# A nanobody interface with a Flavobacteriales hydrolase

The target was a putative metal-dependent hydrolase from Flavobacteriales. The site comprised a largely hydrophobic helical surface and an adjoining loop, with charged residues among the nonpolar ones. None of these binders was made or assayed; all structures and effects on binding are predictions.

Target sequence: MMNLEQLKYPVGKFVKPESITKEIIDSAISEIENFPSLVKFEIQNLDEKDLQLKYRPEGWTITQVVHHCADSHINSYMRFKLALTENIPTIKPYEESLWAELPDNNLSPLVSLKLLEALHERWVYILKFSGKSCIG

Starting nanobody: QVQLQESGGGLVQAGGSLRLSCAASGSTSGLLVWGWYRQAPGKQRELLASILGLFFTDYADSVKDRFTISRDNAKNTVYLQINSLKPEDTAVYYCNSARASESGGQEEYWGQGTQVTVSS

The predicted pose of the binder on its target:
Amino acid sequence: MMNLEQLKYPVGKFVKPESITKEIIDSAISEIENFPSLVKFEIQNLDEKDLQLKYRPEGWTITQVVHHCADSHINSYMRFKLALTENIPTIKPYEESLWAELPDNNLSPLVSLKLLEALHERWVYILKFSGKSCIG
Amino acid sequence: QVQLQESGGGLVQAGGSLRLSCAASGSTSGLLVWGWYRQAPGKQRELLASILGLFFTDYADSVKDRFTISRDNAKNTVYLQINSLKPEDTAVYYCNSARASESGGQEEYWGQGTQVTVSS
């Protein structure tokens, strides 16, 4: 089960592990790989009225949540690649609530689902390649 | 018509745990958003946790390390596990659910509440 914070930061926010084992890494990769399918499962049978439901009072609509997941995961993916390619990279925070108000949030959430699918495919590829590298 | 019924409240010592349940009956098709709220005497009702569908949850900062919302896919039942209880958690706990209205907006349903009392 994923909460909103997990949707924003799919790999990084929980806990310093006492040790990083293969099982922990494989579980994290599996969660990232499966995330777009979970979003699809939740929204595929919703009509336009359902998509306007707010997940809490004064909160985002379901549509906005899906678009936010895409924005958040784009940012996380970029930070991941910066961390792999730079020593102490600069990380710029963004105004999530202002991004949720931009006009592209009027698009169907299926647009952001497609984005998540492609983004997570590339993300998983790097993660599995790095995990299989024999760097002695 | 949708009826929500909370259960599982009671008296508990500080540090203890309870599991609250909320069962929906009646015309429950389309209930997609569920929440748990509480209201202490003299205070405003506050949202503690919400769940969208089966997997997407959100929590108030005051409880996110101690409370867990979950939903039984096979039944129209939502749960709130409340751990490490403190006297300030004493309140009436309410279940809420919502679905899209045919006229726009949302139809919201509330339970009658269940009392949780935490003794020091």

Residues were numbered sequentially along each chain, not by an antibody scheme. Initially, the binder's CDR1 lay against target Leu46, Leu53, Tyr55 and Ile62. CDR2 reached the helix around target Glu42, the loop at Tyr55 and Arg56, and the N-terminus, while CDR3 met target Lys49, Leu53 and Lys54. Each step was compared with the baseline, the best design up to that point.

## The binder's CDRs along the target loop

Step 1 combined S50T, L52I and R99M, and ranked better. Binder Thr50 lost serine's hydrogen bond to the target Tyr55 backbone, while Ile52 kept leucine's contacts with target Tyr55 and Ile62 and added Val65. Binder Met99, like the arginine, only grazed target Leu53. The wider hydrophobic contact may have helped, though no mutation was isolated. All three entered the baseline.

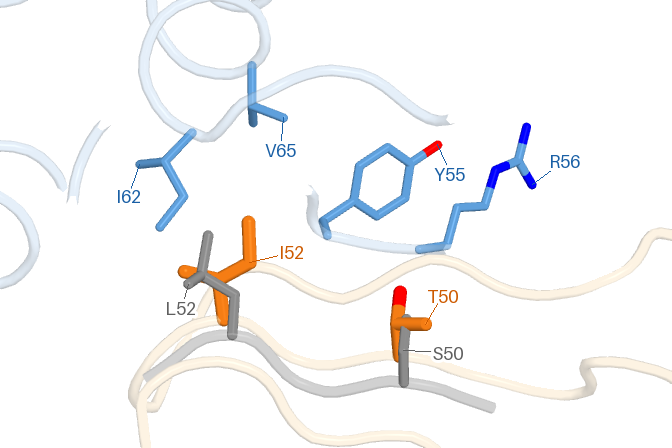
L52I and S50T near target Tyr55, Arg56, Ile62 and Val65, with old side chains gray, new ones orange and target residues blue. These views use one predicted model apiece and draw its polar contacts as dashes; the text counts only contacts that most of the models share.

In step 2, F56P, D58S and A98P were strongly disfavored by the calculation. Binder Phe56 had rested on target Val39, Asp58 had formed a hydrogen bond to target Tyr55 and a salt bridge with Arg56, and Ala98 had been marginal. The variant could not be placed reliably. Serine lacks the charge for that bridge, and the prolines could have distorted the backbone.

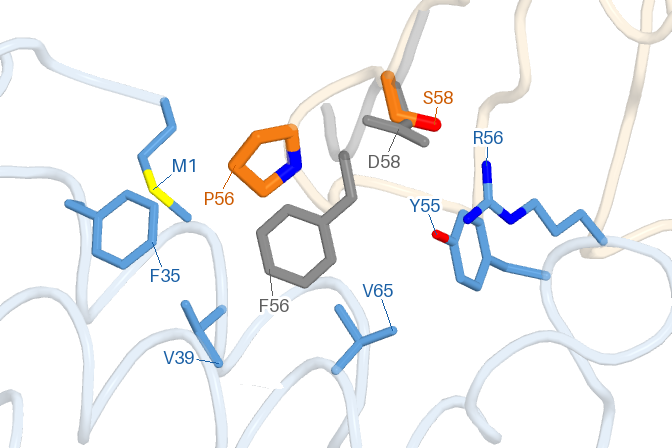
F56P and D58S laid onto the earlier pose, near target Val39, Tyr55 and Arg56.

Step 3, with I52K, A98S and S101A, ranked far worse. No dependable binding geometry emerged. Binder Ala98 and Ser101 had scarcely met the target, but Ile52 had sat among target Tyr55, Ile62 and Val65. Putting a charge in that nonpolar patch was the likeliest cost.

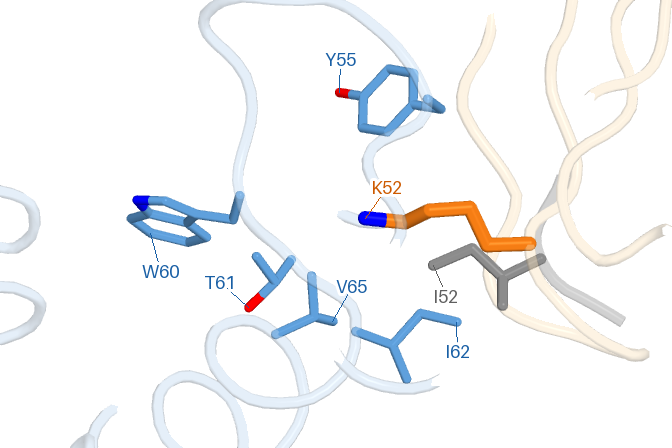
I52K beside target Tyr55, Trp60, Ile62 and Val65.

With V33K, F55Y and M99L in step 4, predicted binding was greatly reduced. Binder Val33 had covered target Leu53 and Tyr55, Phe55 had lain against target Leu38, Phe41 and Glu42, and Met99 had been peripheral. The new arrangement was too uncertain to read. Either lysine's charge or tyrosine's hydroxyl might have been hard to bury.

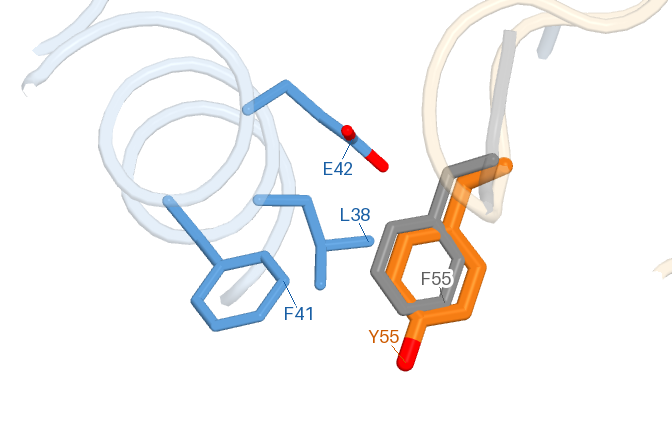
F55Y laid onto the earlier pose, beside target Leu38, Phe41 and Glu42.

Step 5 made the single CDR3 mutation Q106W, a large predicted loss. Binder Gln106 had leaned on target Leu53 and hydrogen-bonded to the backbone of target Lys54; with tryptophan, the binder had no trustworthy placement. The rigid indole probably could not fit where a slender, polar side chain had reached the loop.

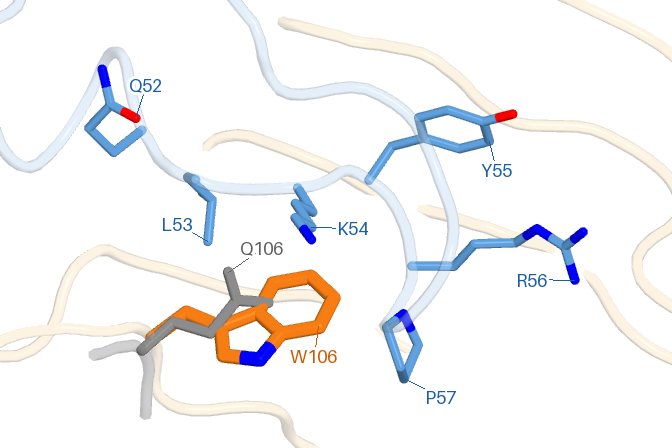
Q106W along the target segment from Gln52 to Pro57.

## CDR2 and the helical face

Step 6 introduced L54T alone and ranked far better. Binder Leu54 had made a backbone hydrogen bond to target Glu42, whereas Thr54 merely brushed target Leu38, and the binder shifted. Its Phe55 gave up target Phe41 and its own backbone bond to Glu42, but reached Phe35. Binder Leu32 gained target Asp50 and binder Thr50 settled against target Tyr55, although Ile52 lost target Ile62. A smaller, more polar residue apparently let its neighbors seat better. Thr54 was carried forward.

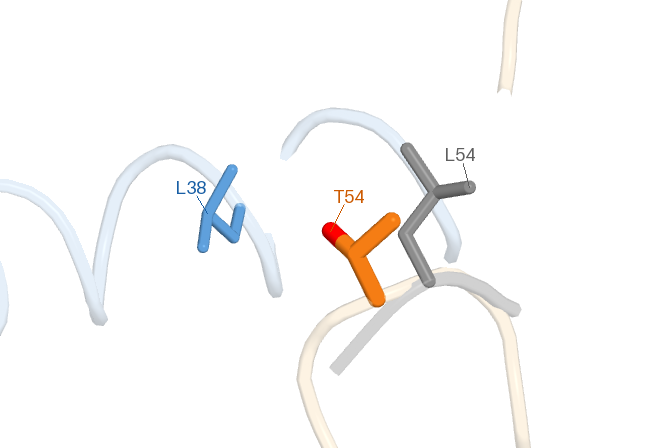
L54T near target Leu38, with the old binder laid onto the new pose.

V33T, G53L and M99R, in step 7, left predicted binding essentially unchanged. Binder Thr33 exchanged packing against target Tyr55 for a hydrogen bond to its backbone. Binder Leu53 reached target Glu42 and Ile62, where glycine had offered little, and Arg99 stayed peripheral. Binder Thr54 gained hydrogen bonds to target Glu42, but Phe55 lost target Val66. These changes may have canceled out, and the baseline stood.

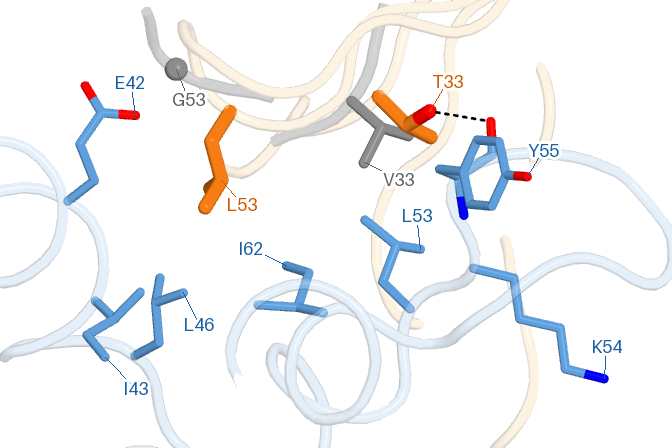
V33T and G53L with target Glu42, Leu53, Tyr55 and Ile62.

Step 8 brought F55H, D58S and E102M, which were predicted to impair binding severely. Binder Phe55 had nestled among target Phe35, Val39, Glu42, Val66 and Cys69, while Glu102 had no persistent partner. No credible complex was obtained. Polar histidine plausibly suited that mostly hydrophobic pocket poorly, and D58S again removed the charge facing target Arg56.

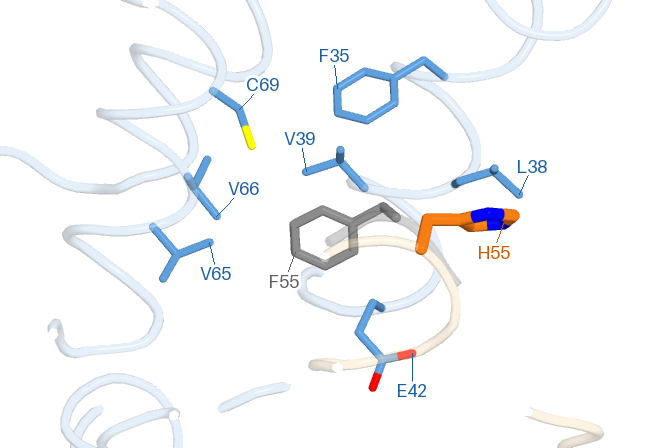
F55H laid onto the earlier pose, among target Phe35, Val39, Glu42, Val66 and Cys69.

Step 9, the lone reversion I52L, ranked about the same. Binder Leu52 kept target Val65 and traded Tyr55 for Ile62. Binder Thr50 and Phe55 lost their contacts with target Tyr55 and Val66, respectively. The patch seemed to accept either aliphatic isomer, and Ile52 stayed in the baseline.

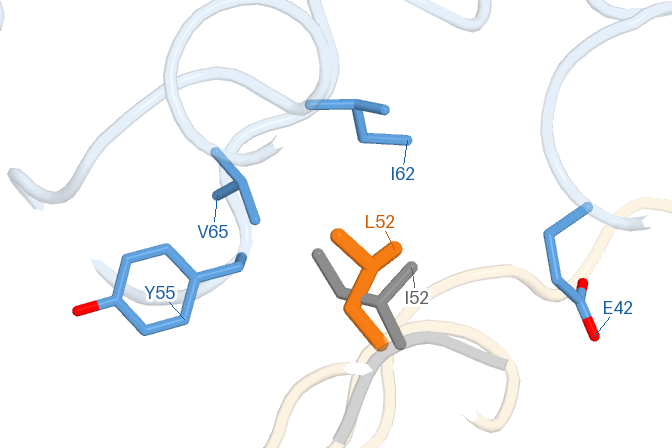
I52L beside target Tyr55, Ile62 and Val65.

## CDR2 and the target's N-terminal region

Step 10 joined T54Q, F56L and A100V, for a large predicted loss. The binder moved, and the backbones of its Gln54 and Phe55 bonded to target Glu42, as before step 6. Binder Phe55 returned to target Phe41, leaving Phe35, Val39 and Val66. Binder Leu56 met target Val39 and Glu42 instead of Tyr55 and Val65, while Val100 kept alanine's contact with target Lys49. Unseating the binder's Phe55 was a plausible cause, though not traceable to one mutation.

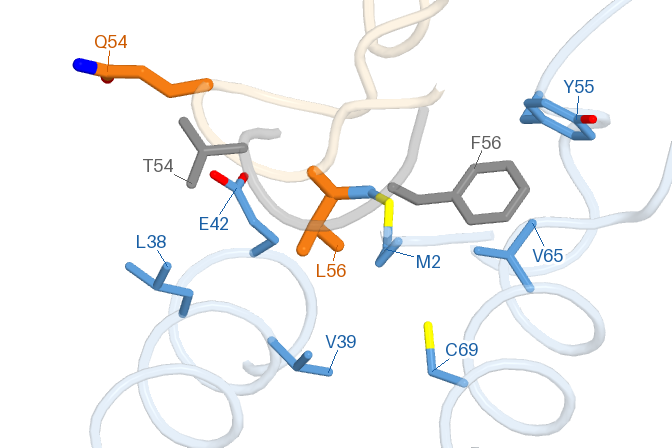
F56L and T54Q near target Leu38, Val39, Glu42, Tyr55 and Val65.

F56Y, T57L and Y59W ranked far worse in step 11. In a shifted pose, binder Tyr56 left target Tyr55 and Val65 for Met1 and formed backbone hydrogen bonds with target Met2 and Leu4. Binder positions 57 and 59 had lacked stable partners; now Leu57 met target Leu4 and Tyr55, and Trp59 skimmed target Asn3. These additions apparently did not make up for displacing the aromatic ring.

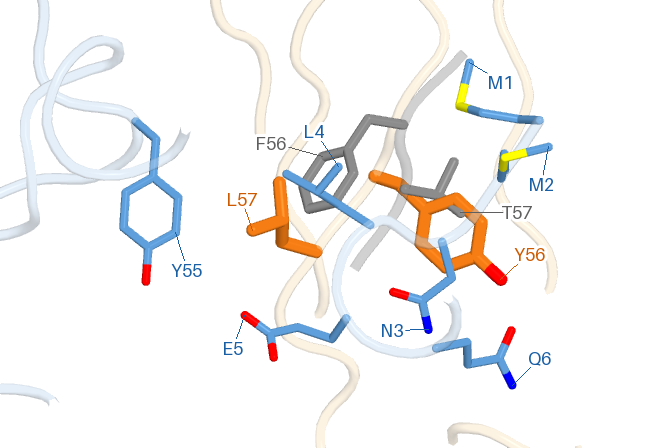
F56Y and T57L near target Met1 to Gln6 and Tyr55, with the old binder laid onto the new pose.

Step 12 tried F56I, Y59F and A100G, which the calculation strongly disfavored. Binder Ile56 retained target Val65 but swapped Tyr55 for Leu4, Phe59 met target Asn3, and Gly100 made only faint contact around target Lys49. The pose moved again, undoing the contacts that binder Leu32, Thr50 and Phe55 had gained in step 6, which may explain the result.

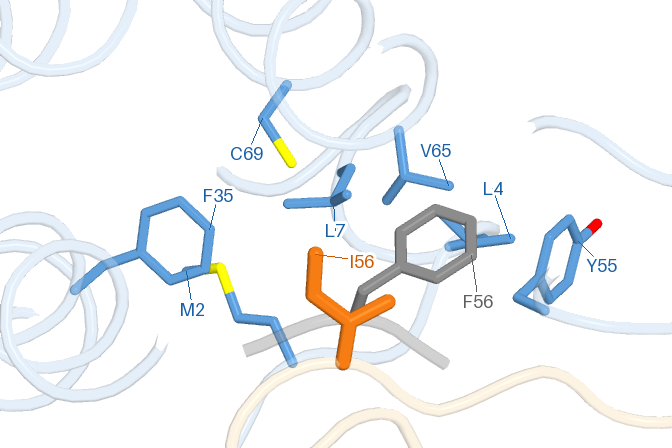
F56I with target Leu4, Phe35, Tyr55 and Val65.

## The hydrophobic center and its rim

In step 13, V33T, I52L and G53L together gave a predicted gain. Binder Thr33 bonded to the target Tyr55 backbone while preserving valine's packing against target Leu53 and Tyr55. Binder Leu52 added target Ile62 to Tyr55 and Val65, and binder Leu53 and Thr54 both lay against target Glu42. Binder Phe56 gained target Trp60, though Phe55 lost target Val66. These mutations had brought no gain in steps 7 and 9, so they may have depended on one another, or M99R may have masked a benefit in step 7. All three joined the baseline.

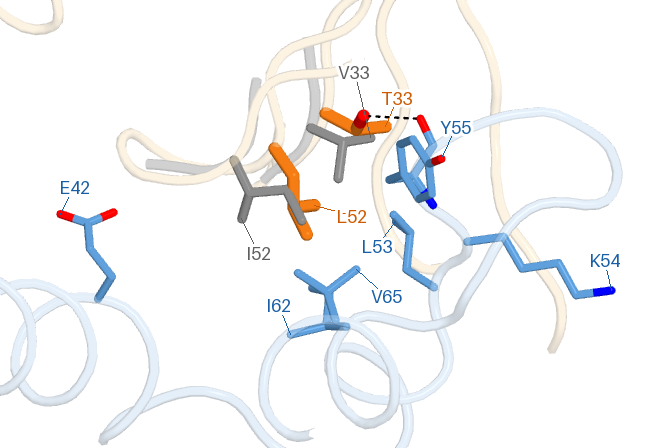
I52L and V33T near target Leu53, Tyr55, Ile62 and Val65.

After T50N, A98Q and A100K in step 14, predicted binding was about unchanged. Binder Asn50 added target Arg56 to its Tyr55 contact, Gln98 only skirted the loop, and Lys100 extended from target Lys49 to Gln52 and Leu53. However, binder Thr33, Leu47 and Phe55 lost target Leu53, Arg56 and Glu42, respectively. The longer side chains seemed merely to redistribute contact, and none was kept.

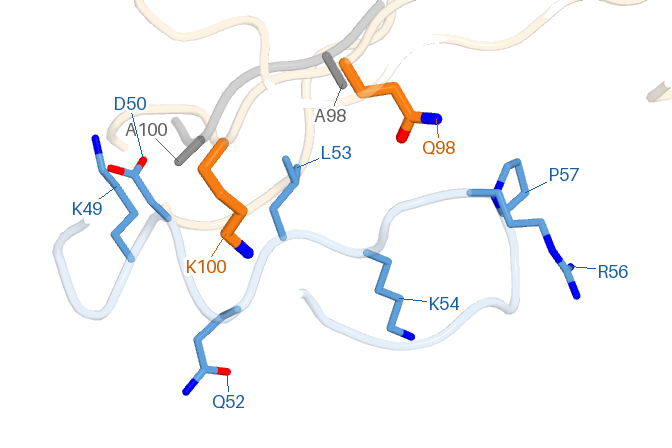
A100K and A98Q beside target Lys49, Gln52, Leu53, Lys54 and Arg56.

Step 15 combined L32G, L53H and D58W, and predicted binding fell sharply. Binder Leu32 had spanned target Leu46, Asp50, Leu53 and Ile62; glycine hardly reached target Leu53. Binder His53 lay against target Leu46 and Asp50 instead of Glu42, and Thr33 lost its hold on the loop. Binder Trp58 touched target Tyr55 and Arg56 without aspartate's hydrogen bond or salt bridge. Lost hydrophobic cover and lost charge pairing could both have contributed.

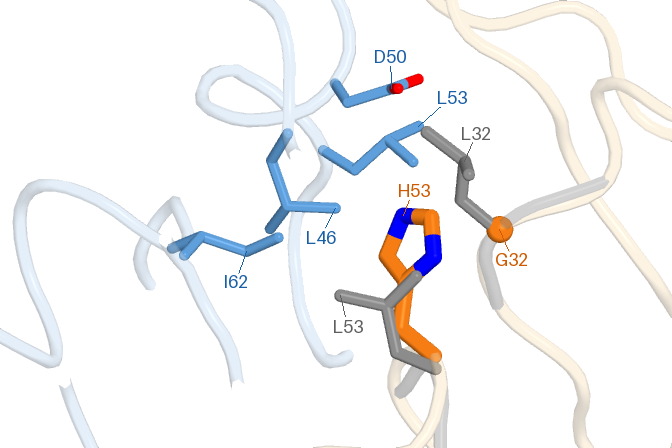
L53H and L32G near target Leu46, Asp50, Leu53 and Ile62, with the old binder laid onto the new pose.

L52M, L53P and F56L were heavily disfavored in step 16. Binder Leu52 and Phe56 had together covered target Tyr55, Trp60, Ile62 and Val65, with binder Leu53 against target Glu42. The variant's position was too uncertain to assign contacts. Proline may have bent CDR2, and leucine may have been a poor substitute for the aromatic ring.

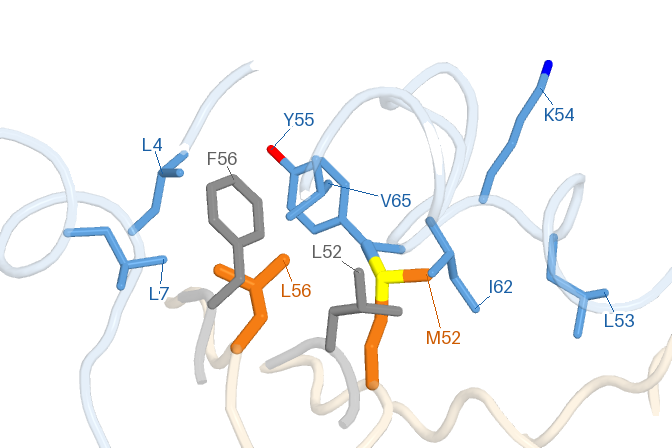
F56L and L52M among target Tyr55, Ile62 and Val65.

## The interface as a whole

The best design came from step 13 and ranked far better than the start, with a confidently predicted interface. It carried V33T, S50T, G53L, L54T and R99M, and position 52 had returned to leucine.

Final nanobody: QVQLQESGGGLVQAGGSLRLSCAASGSTSGLLTWGWYRQAPGKQRELLATILLTFFTDYADSVKDRFTISRDNAKNTVYLQINSLKPEDTAVYYCNSAMASESGGQEEYWGQGTQVTVSS

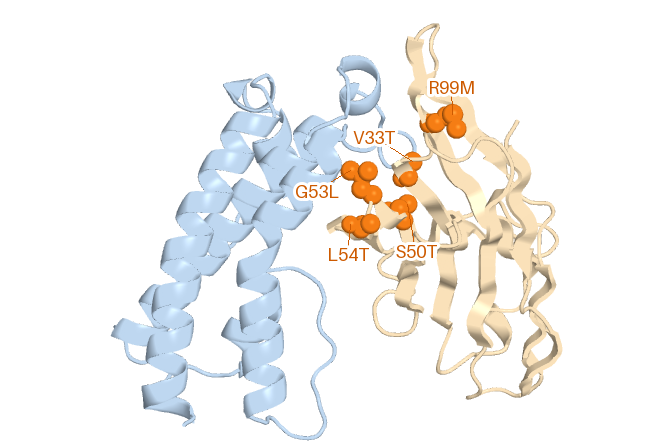
The final complex, with the target pale blue, the binder pale orange and side chains that differ from the start as orange spheres.

The predictions favored a hydrophobic center built mainly from CDR2. Binder Phe55 lay among target Phe35, Leu38, Val39 and Cys69, and binder Phe56 against target Tyr55, Trp60 and Val65. Leucine or isoleucine suited binder position 52, while Leu32 in CDR1 covered the patch around target Leu46. The clearest single preference was for small, polar threonine over leucine at binder position 54. Binder Thr33 and Leu53 were favored in combination with Leu52.

Around that center, the favored design held specific polar partners: binder Asp58 with target Tyr55 and Arg56, binder Glu102 with target Lys49, and binder Thr33 and Gln106 with the target loop's backbone.

The calculation argued directly against tryptophan at binder position 106. With less certainty, because the mutations came in groups, it disfavored lysine at 33 or 52, proline in CDR2, glycine at 32, and replacing Phe55, Phe56 or Asp58. Keeping both phenylalanines seated was favored over reaching for extra contacts at the target's N-terminus.